Shaping a minibinder against a 4Fe-4S dicluster protein

The starting design is a helical minibinder of 65 residues that rests its first and third helices against a 4Fe-4S dicluster domain-containing protein from Bacillaceae.

Target: MTSQWMFYIDLNKCINCKSCEMACNEYNALNGVYRRKVISYDTELSETNVHLSISCNHCRNPVCVLICPENNFQKRQDGIVIHNSTNCKSCKRCMKACPFHALKLNPKTNRADKCNFCVERIDKGLKPVCIENCLTGALSMIKVNTNNIKSYTLNNLNIPIVKYTNPSIFIFEKQKGQIFLREGCNPI

Starting binder: DDDDAFDFAYRLAERIRAAVKRNRRDKARRLLRRFTVIIRRNARDKRFRHFFEVLPVLRPKLRRQ

Here is the predicted structure of the unmutated complex.
Amino acid sequence: MTSQWMFYIDLNKCINCKSCEMACNEYNALNGVYRRKVISYDTELSETNVHLSISCNHCRNPVCVLICPENNFQKRQDGIVIHNSTNCKSCKRCMKACPFHALKLNPKTNRADKCNFCVERIDKGLKPVCIENCLTGALSMIKVNTNNIKSYTLNNLNIPIVKYTNPSIFIFEKQKGQIFLREGCNPI
Amino acid sequence: DDDDAFDFAYRLAERIRAAVKRNRRDKARRLLRRFTVIIRRNARDKRFRHFFEVLPVLRPKLRRQ
């Protein structure tokens, strides 16, 4: 049996308040590193920016699992990709290989760090803290059966998100149009 | 078709890791040869660049006698 937890992101509701970033950092005792960041894009549809709260996408084909020489990554049956940093040698291979740059060096531990979907909360039937603290409901989650899959990375806007790792993210938008990165912004 | 090639390479890498874990050295070596051919065919595709870094992770465990 295979299932996949996915973040669900409604672009029409995010107001760039960054409560999700702060909640994640506080709960996970992060300092000088972020697991979740809100990224802003210019659109042709409105005068206001579109905001996307993004973290590790818990890919169905996670390159991080393959590249780690210490085998510190595991993809669970519910789709959550876990990093156990205990034996991390700080080689940075996973950081270089992740197309979303979701893995960062934690300056306190000198070890790789990434979102774990708040797995200990998930296992208790609770929501990730980023979702629980999202003021507008823009950030939520769904669990899908991967037997019916083709891609749950659905994006009707031209948000430049890498697809070849099969990221487990659903992006919803009400209005369709082109999204252009601001000069100096990196694609996801 | 491009997505199919990456998925196929990823599945091969998983099968190699499983064969190594089960101490199935001949199977792992056959799969590693196939994996090497596929990643070399796609050497110019940036999606595949990190698969070349996977080879050293897998290969030393297969050469130990």
């Amino acid at each position: 049996m295979t299932s996949q937890w996915m973040f669900y992101i409604d672009l029409n509701k995010c107001i760039n308040c960054k409560s999700c970033e702060m909640a994640c950092n506080e709960y996970n005792a992060l300092n000088g590193v972020y697991r979740r960041k809100v990224i802003s894009y210019d659109t042709e549809l409105s005068e206001t920016n579109v905001h996307l709260s993004i973290s590790c996408n818990h890919c169905r084909n996670p390159v991080c699992v393959l590249i780690c020489p210490e085998n510190n990554f595991q993809k669970r049956q519910d789709g959550i990709v876990i990093h156990n940093s205990t034996n991390c040698k700080s080689c940075k291979r996973c950081m270089k290989a992740c197309p979303f740059h979701a893995l960062k060096l934690n300056p306190k531990t000198n070890r790789a760090d990434k979102c774990n979907f708040c797995v200990e909360r998930i296992d208790k039937g609770l929501k990730p803290v980023c979702i629980e603290n999202c003021l507008t409901g823009a950030l939520s989650m769904i669990k899908v059966n991967t037997n019916n899959i083709k891609s749950y990375t659905l994006n009707n806007l031209n948000i430049p998100i890498v697809k070849y790792t099969n990221p487990s993210i659903f992006i919803f938008e009400k209005q369709k149009g082109q999204i252009f990165l601001r000069e100096g912004c990196n694609p996801i | 078709d491009d997505d199919d090639a990456f998925d196929f390479a990823y599945r091969l890498a998983e099968r190699i890791r499983a064969a190594v874990k089960r101490n199935r050295r001949d199977k792992a070596r056959r799969l590693l040869r196939r994996f090497t051919v596929i990643i070399r065919r796609n050497a110019r595709d940036k999606r595949f660049r990190h698969f070349f870094e996977v080879l050293p992770v897998l290969r030393p465990k297969l050469r130990r006698q």

On helix 1, the binder's Phe6 meets target Tyr164, Asp7 and Arg11 hydrogen-bond to Asn61, Tyr10 covers Asn61, Pro62 and Leu66, Ala13 touches Leu66, and Arg17 bonds to Asn71. Helix 3 lies along target Leu66, Ile67 and Pro69, and also reaches Lys96, Ala97 and Tyr164.

All structures and binding outcomes here are computed predictions, not measurements. Each variant mutates the baseline, meaning the best binder so far, and is compared with it.

What happens with Phe6→Trp, where the binder's phenyl ring lies against target Tyr164?

Prediction: Binding is stronger, and this variant becomes the baseline. The tryptophan keeps Tyr164 and also reaches target Asn61, Val63 and Thr165. Its larger ring probably covers surface that phenylalanine leaves exposed.

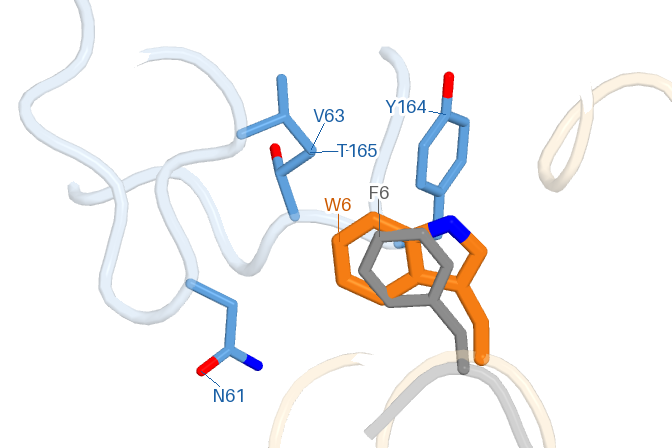
Phe6→Trp beside target Asn61, Val63, Tyr164 and Thr165, with the old side chain gray, the new one orange and target residues blue. The close-ups each come from a single predicted structure, whose polar contacts are dashed; the description keeps to bonds found in a majority of the models.

How does Ala13→Val fare together with Phe51→Ser? Ala13 rests on target Leu66, which Phe51 now only grazes.

Prediction: The pair falls far behind and is dropped. No reliable bound arrangement emerges, so there are no new contacts to read. Branched valine may crowd Leu66, or losing the phenyl ring may loosen the binder's own fold.

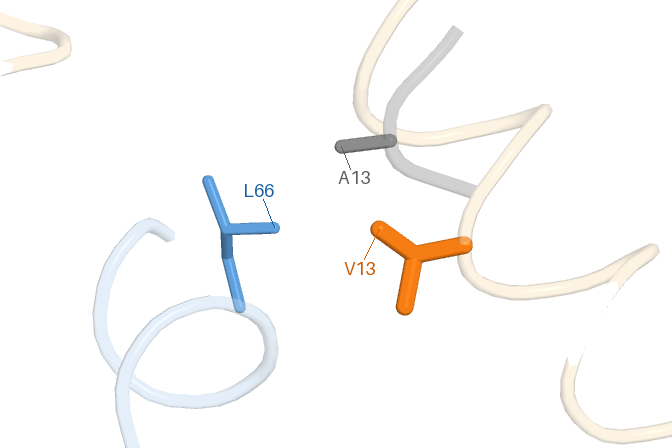
Ala13→Val with target Leu66.

What does Arg17→Lys do, given that the arginine hydrogen-bonds to target Asn71?

Prediction: Binding weakens, so arginine stays. Lysine bonds to the backbone of target Val65 instead. The charge is unchanged, which suggests that arginine's reach or shape suits this baseline better.

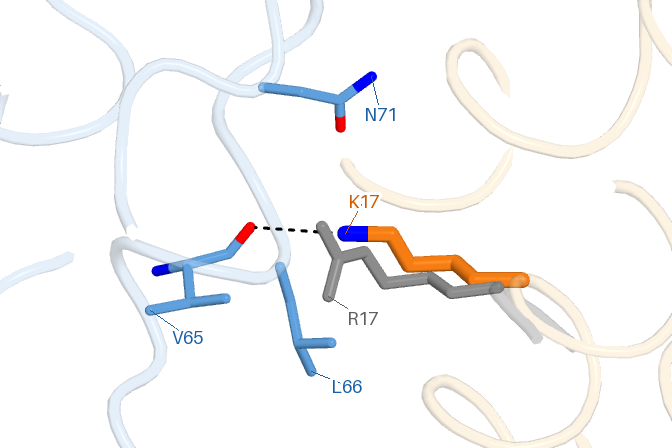
Arg17→Lys with target Val65, Leu66 and Asn71.

What about Asp7→Glu with Ala13→Gln? Asp7 hydrogen-bonds to target Asn61, and Ala13 sits against Leu66.

Prediction: The calculation favors the pair, and both enter the baseline. Glu7 bonds to target Asn61 and Asn166, while Gln13 stays on Leu66. The binder's Arg17 trades Asn71 for the Leu66 backbone, Trp6 loses Asn61, and Val57 leaves Pro69. Glutamate's longer reach may help, but neither mutation is tested alone.

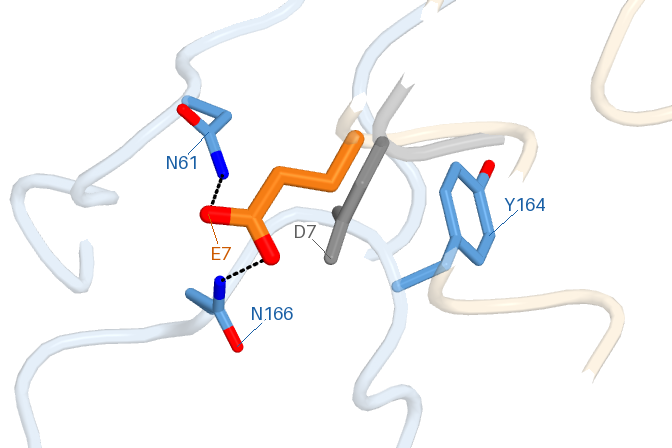
Asp7→Glu with target Asn61, Tyr164 and Asn166.

Does Lys61→Leu matter, when this lysine on the binder's third helix has no lasting contact with the target?

Prediction: The variant comes out behind and is set aside. Leucine makes no lasting contact either, but the binder's Arg17 loses its bond to the Leu66 backbone and Val54 loses target Ile67. The effect seems indirect, perhaps a small shift in how the helices sit.

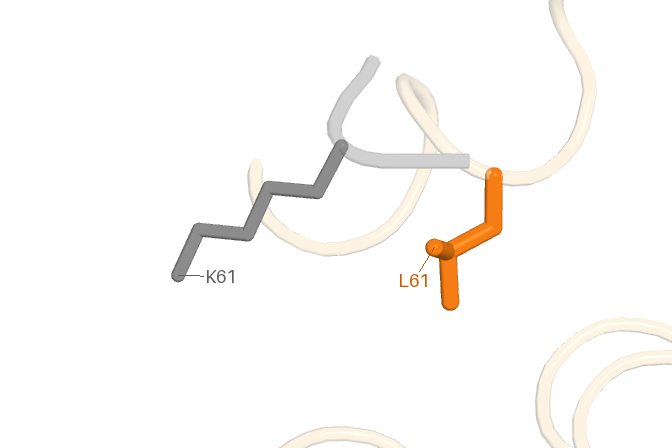
Lys61→Leu, with the old binder laid onto the new pose and no target residue near enough to draw.

What follows from Tyr10→Lys with Gln13→Trp? Tyr10 spans target Asn61, Pro62 and Leu66 and hydrogen-bonds to the Pro62 backbone, while Gln13 touches Leu66.

Prediction: Binding is much weaker, and the baseline stands. The model cannot place this binder with confidence. Lysine lacks tyrosine's flat covering surface, and tryptophan may be too large beside Leu66; either could be responsible.

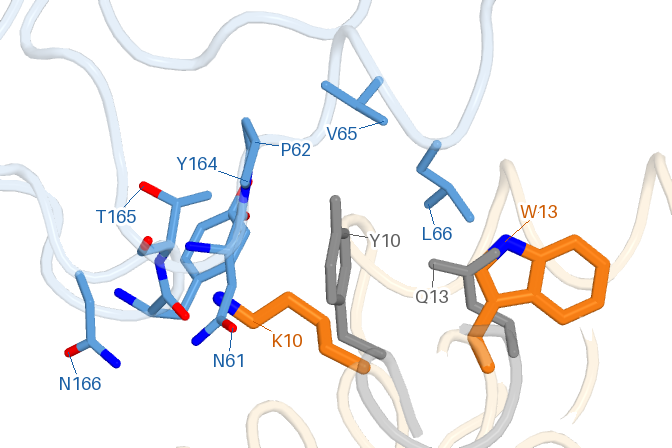
Tyr10→Lys and Gln13→Trp laid onto the earlier design's pose, with target residues including Asn61, Pro62 and Leu66.

And Gln13→Gly with His50→Val? Gln13 leans on target Leu66, and His50 at this stage touches Val63, Ile67 and Ala97.

Prediction: This variant comes out ahead and is the new baseline. Gly13 hardly meets Leu66, and Val50 rests on Val63. The binder's Trp6 regains Asn61, Arg17 regains Asn71 and Val57 reaches Ile67, although Glu7 loses its hydrogen bonds and Asp3 leaves Tyr164. Smaller residues may let the helices settle better, but the credit cannot be divided.

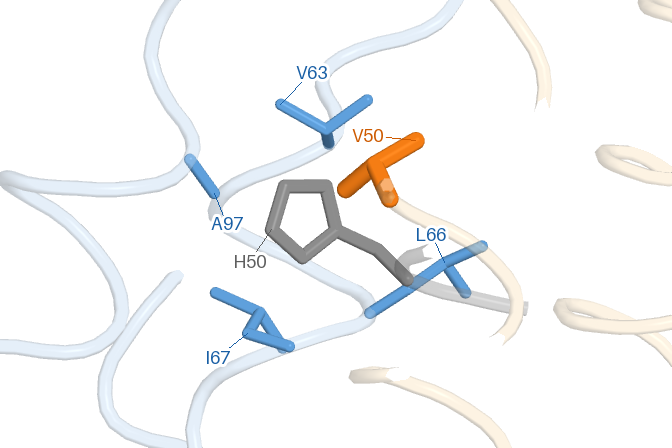
His50→Val with target Val63, Leu66, Ile67 and Ala97.

What is the effect of Gly13→Leu alone, where glycine only brushes target Leu66?

Prediction: The calculation heavily disfavors it, and glycine remains. Leu13 does meet Leu66, and the binder's Val50 and Phe51 pick up Ile67 and Leu66 respectively. However, Arg17 loses Asn71 and Val57 loses Ile67. Added bulk probably displaces the helices in this baseline, even though glutamine was accommodated in an earlier one.

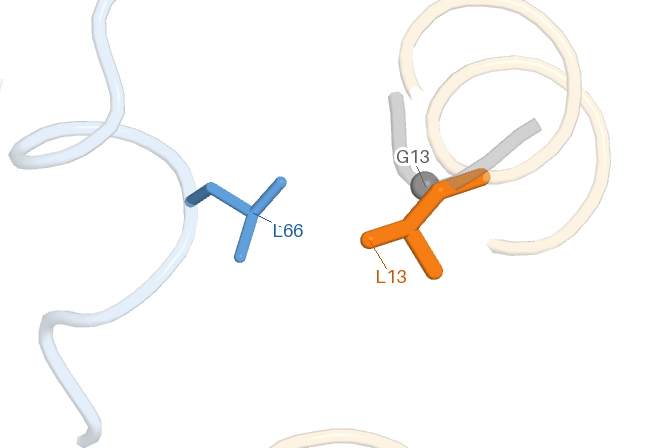
Gly13→Leu with target Leu66.

How does Gly13→Lys do alongside Arg17→Trp? Gly13 skims target Leu66, while Arg17 lies on Leu66 and bonds to Asn71.

Prediction: Binding weakens sharply, and neither mutation is kept. Lys13 contacts Leu66, but Trp17 scarcely reaches Asn71. The binder's Val50 slides from Val63 to Leu66 and Ile67, Phe51 meets Leu66, and Val57 loses Ile67. The resemblance to the Leu13 variant suggests crowding at position 13, though tryptophan may contribute.

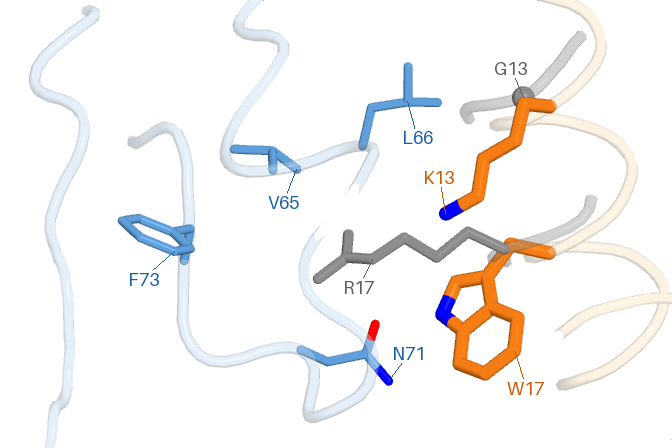
Arg17→Trp and Gly13→Lys with target Val65, Leu66, Asn71 and Phe73.

What comes of Glu7→Tyr with Glu53→Arg? Glu7 now makes only glancing contact with target Arg60, Asn61 and Asn166, as does Glu53 with Ile67.

Prediction: Binding is about the same, so the baseline holds. Tyr7 lies against Asn61, Arg53 bonds to the backbone of target Lys96, and the binder's Arg11 is no longer close to the like-charged target Arg60. These apparent gains bring no net benefit, and the contacts do not show why.

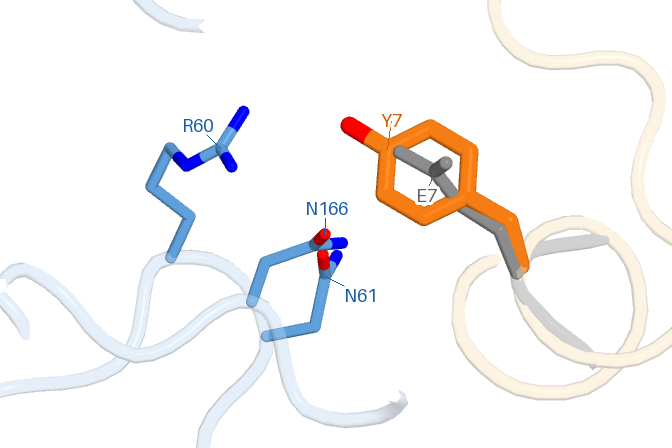
Glu7→Tyr with target Arg60, Asn61 and Asn166.

What about Pro60→Glu, at a position in the binder's third helix with no persistent target contact?

Prediction: The mutation strengthens binding and joins the baseline. Glu60 also stays clear of the target, but neighboring binder Lys61 now bonds to the backbone of target Cys68 and rests on Pro69. Val50 gains Ala97, and Arg11 is no longer near target Arg60. Proline disrupts helical hydrogen bonding, so replacing it plausibly steadies the helix and positions Lys61.

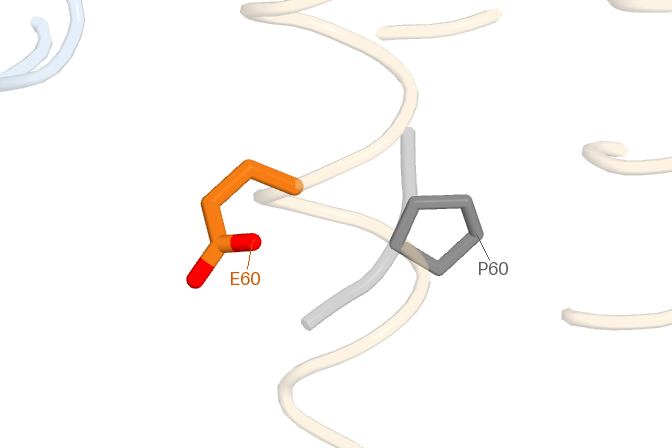
Pro60→Glu, with the old binder laid onto the new pose and no target residue within drawing range.

How do Arg17→Lys and Lys61→Leu behave together in this baseline? Arg17 touches target Leu66 and bonds to Asn71; Lys61 touches Pro69 and bonds to Asn71 and the Cys68 backbone.

Prediction: The variant is roughly level and is not adopted. Lys17 keeps Leu66 and Asn71 and adds bonds to the backbone of Val65, Leu66 and Cys68, while Leu61 just grazes Pro69. The new bonds may offset those lost. Each mutation was disfavored alone in an earlier baseline, so their effects appear to depend on context.

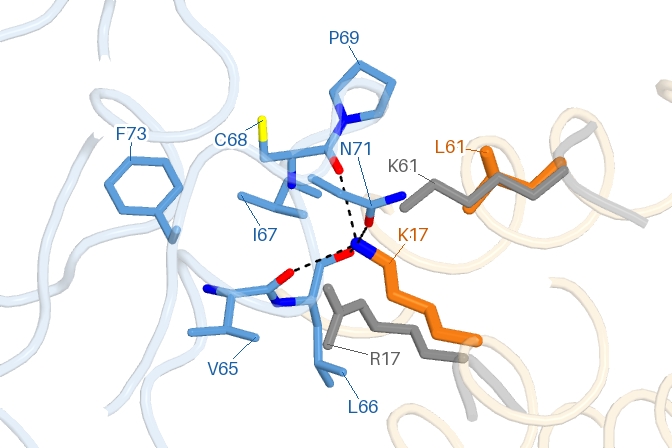
Arg17→Lys and Lys61→Leu with target residues including Val65, Leu66, Cys68, Pro69 and Asn71.

What does Arg44→Ser do in a binder loop that makes no sustained contact with the target?

Prediction: Binding is essentially unchanged, and arginine is retained. Serine stays off the target too, although the binder's Glu7 now touches Asn61. This loop position probably contributes little.

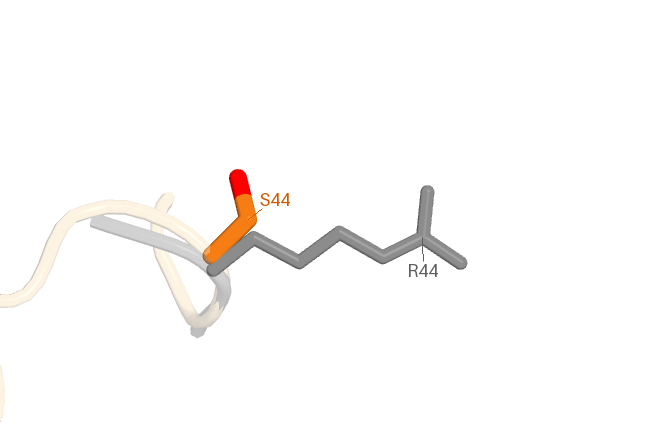
Arg44→Ser, with no target residue close enough to show.

And Arg47→Met, where the arginine lies along target Tyr164?

Prediction: The calculation has no clear preference, leaving the baseline as it is. Methionine makes the same contact, suggesting that a long side chain against the ring matters more than its charge.

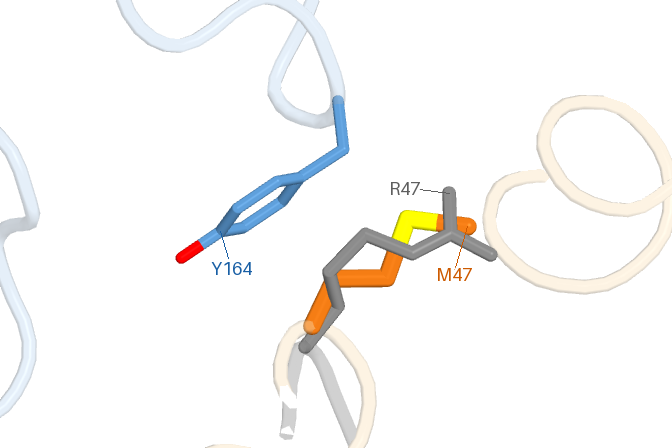
Arg47→Met with target Tyr164.

What happens with Arg17→Met and Glu53→Val? Arg17 contacts target Leu66 and Asn71, and Glu53 lightly brushes Ile67.

Prediction: The pair about ties with the baseline and is not carried forward. Met17 rests on Val65 and Leu66, Val53 meets Ile67, and the binder's Val50 loses Ala97. Nonpolar contact may compensate for the missing Asn71 hydrogen bond.

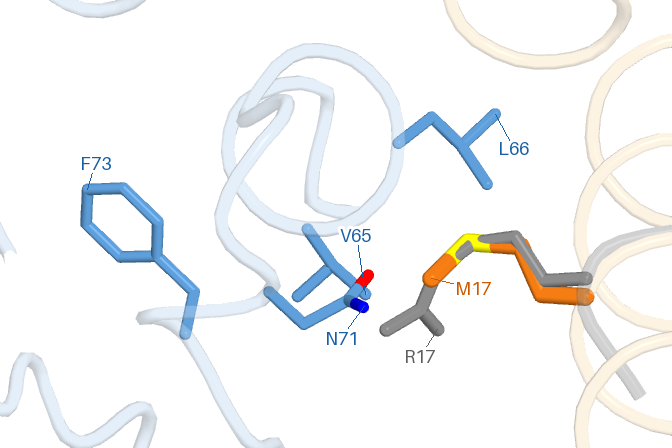
Arg17→Met with target Val65, Leu66, Asn71 and Phe73.

The best design overall carries Phe6→Trp, Asp7→Glu, Ala13→Gly, His50→Val and Pro60→Glu. Its predicted binding is far stronger than the starting design's, and its interface is modelled with confidence.

Final binder: DDDDAWEFAYRLGERIRAAVKRNRRDKARRLLRRFTVIIRRNARDKRFRVFFEVLPVLREKLRRQ

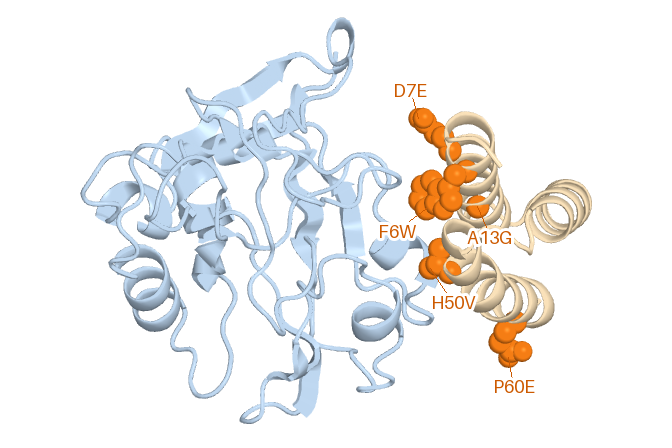
The whole final complex, with the target pale blue, the binder pale orange and side chains that differ from the start as orange spheres.

Against this target, the predictions favor aromatic cover from helix 1: Trp6 across target Asn61, Val63, Tyr164 and Thr165, and Tyr10 over Pro62 and Leu66, with a hydrogen bond to the Pro62 backbone. From helix 3, compact valines at binder positions 50, 54 and 57 cover the nonpolar surface of Val63, Leu66, Ile67, Pro69 and Ala97. Binder position 47 accepts arginine or methionine against Tyr164.

At the polar edge, the binder's Arg17 and Lys61 donate hydrogen bonds to target Asn71, and Lys61 also to the Cys68 backbone, although some paired substitutions do about as well. The predictions prefer glutamate to proline at binder position 60, and glycine to leucine at position 13. They argue against crowding target Leu66, and for caution in removing the binder's Tyr10 or Phe51, each replaced only in a pair that fell far behind. Extra contacts are not enough by themselves: the calculation seems to favor those that leave both helices well seated.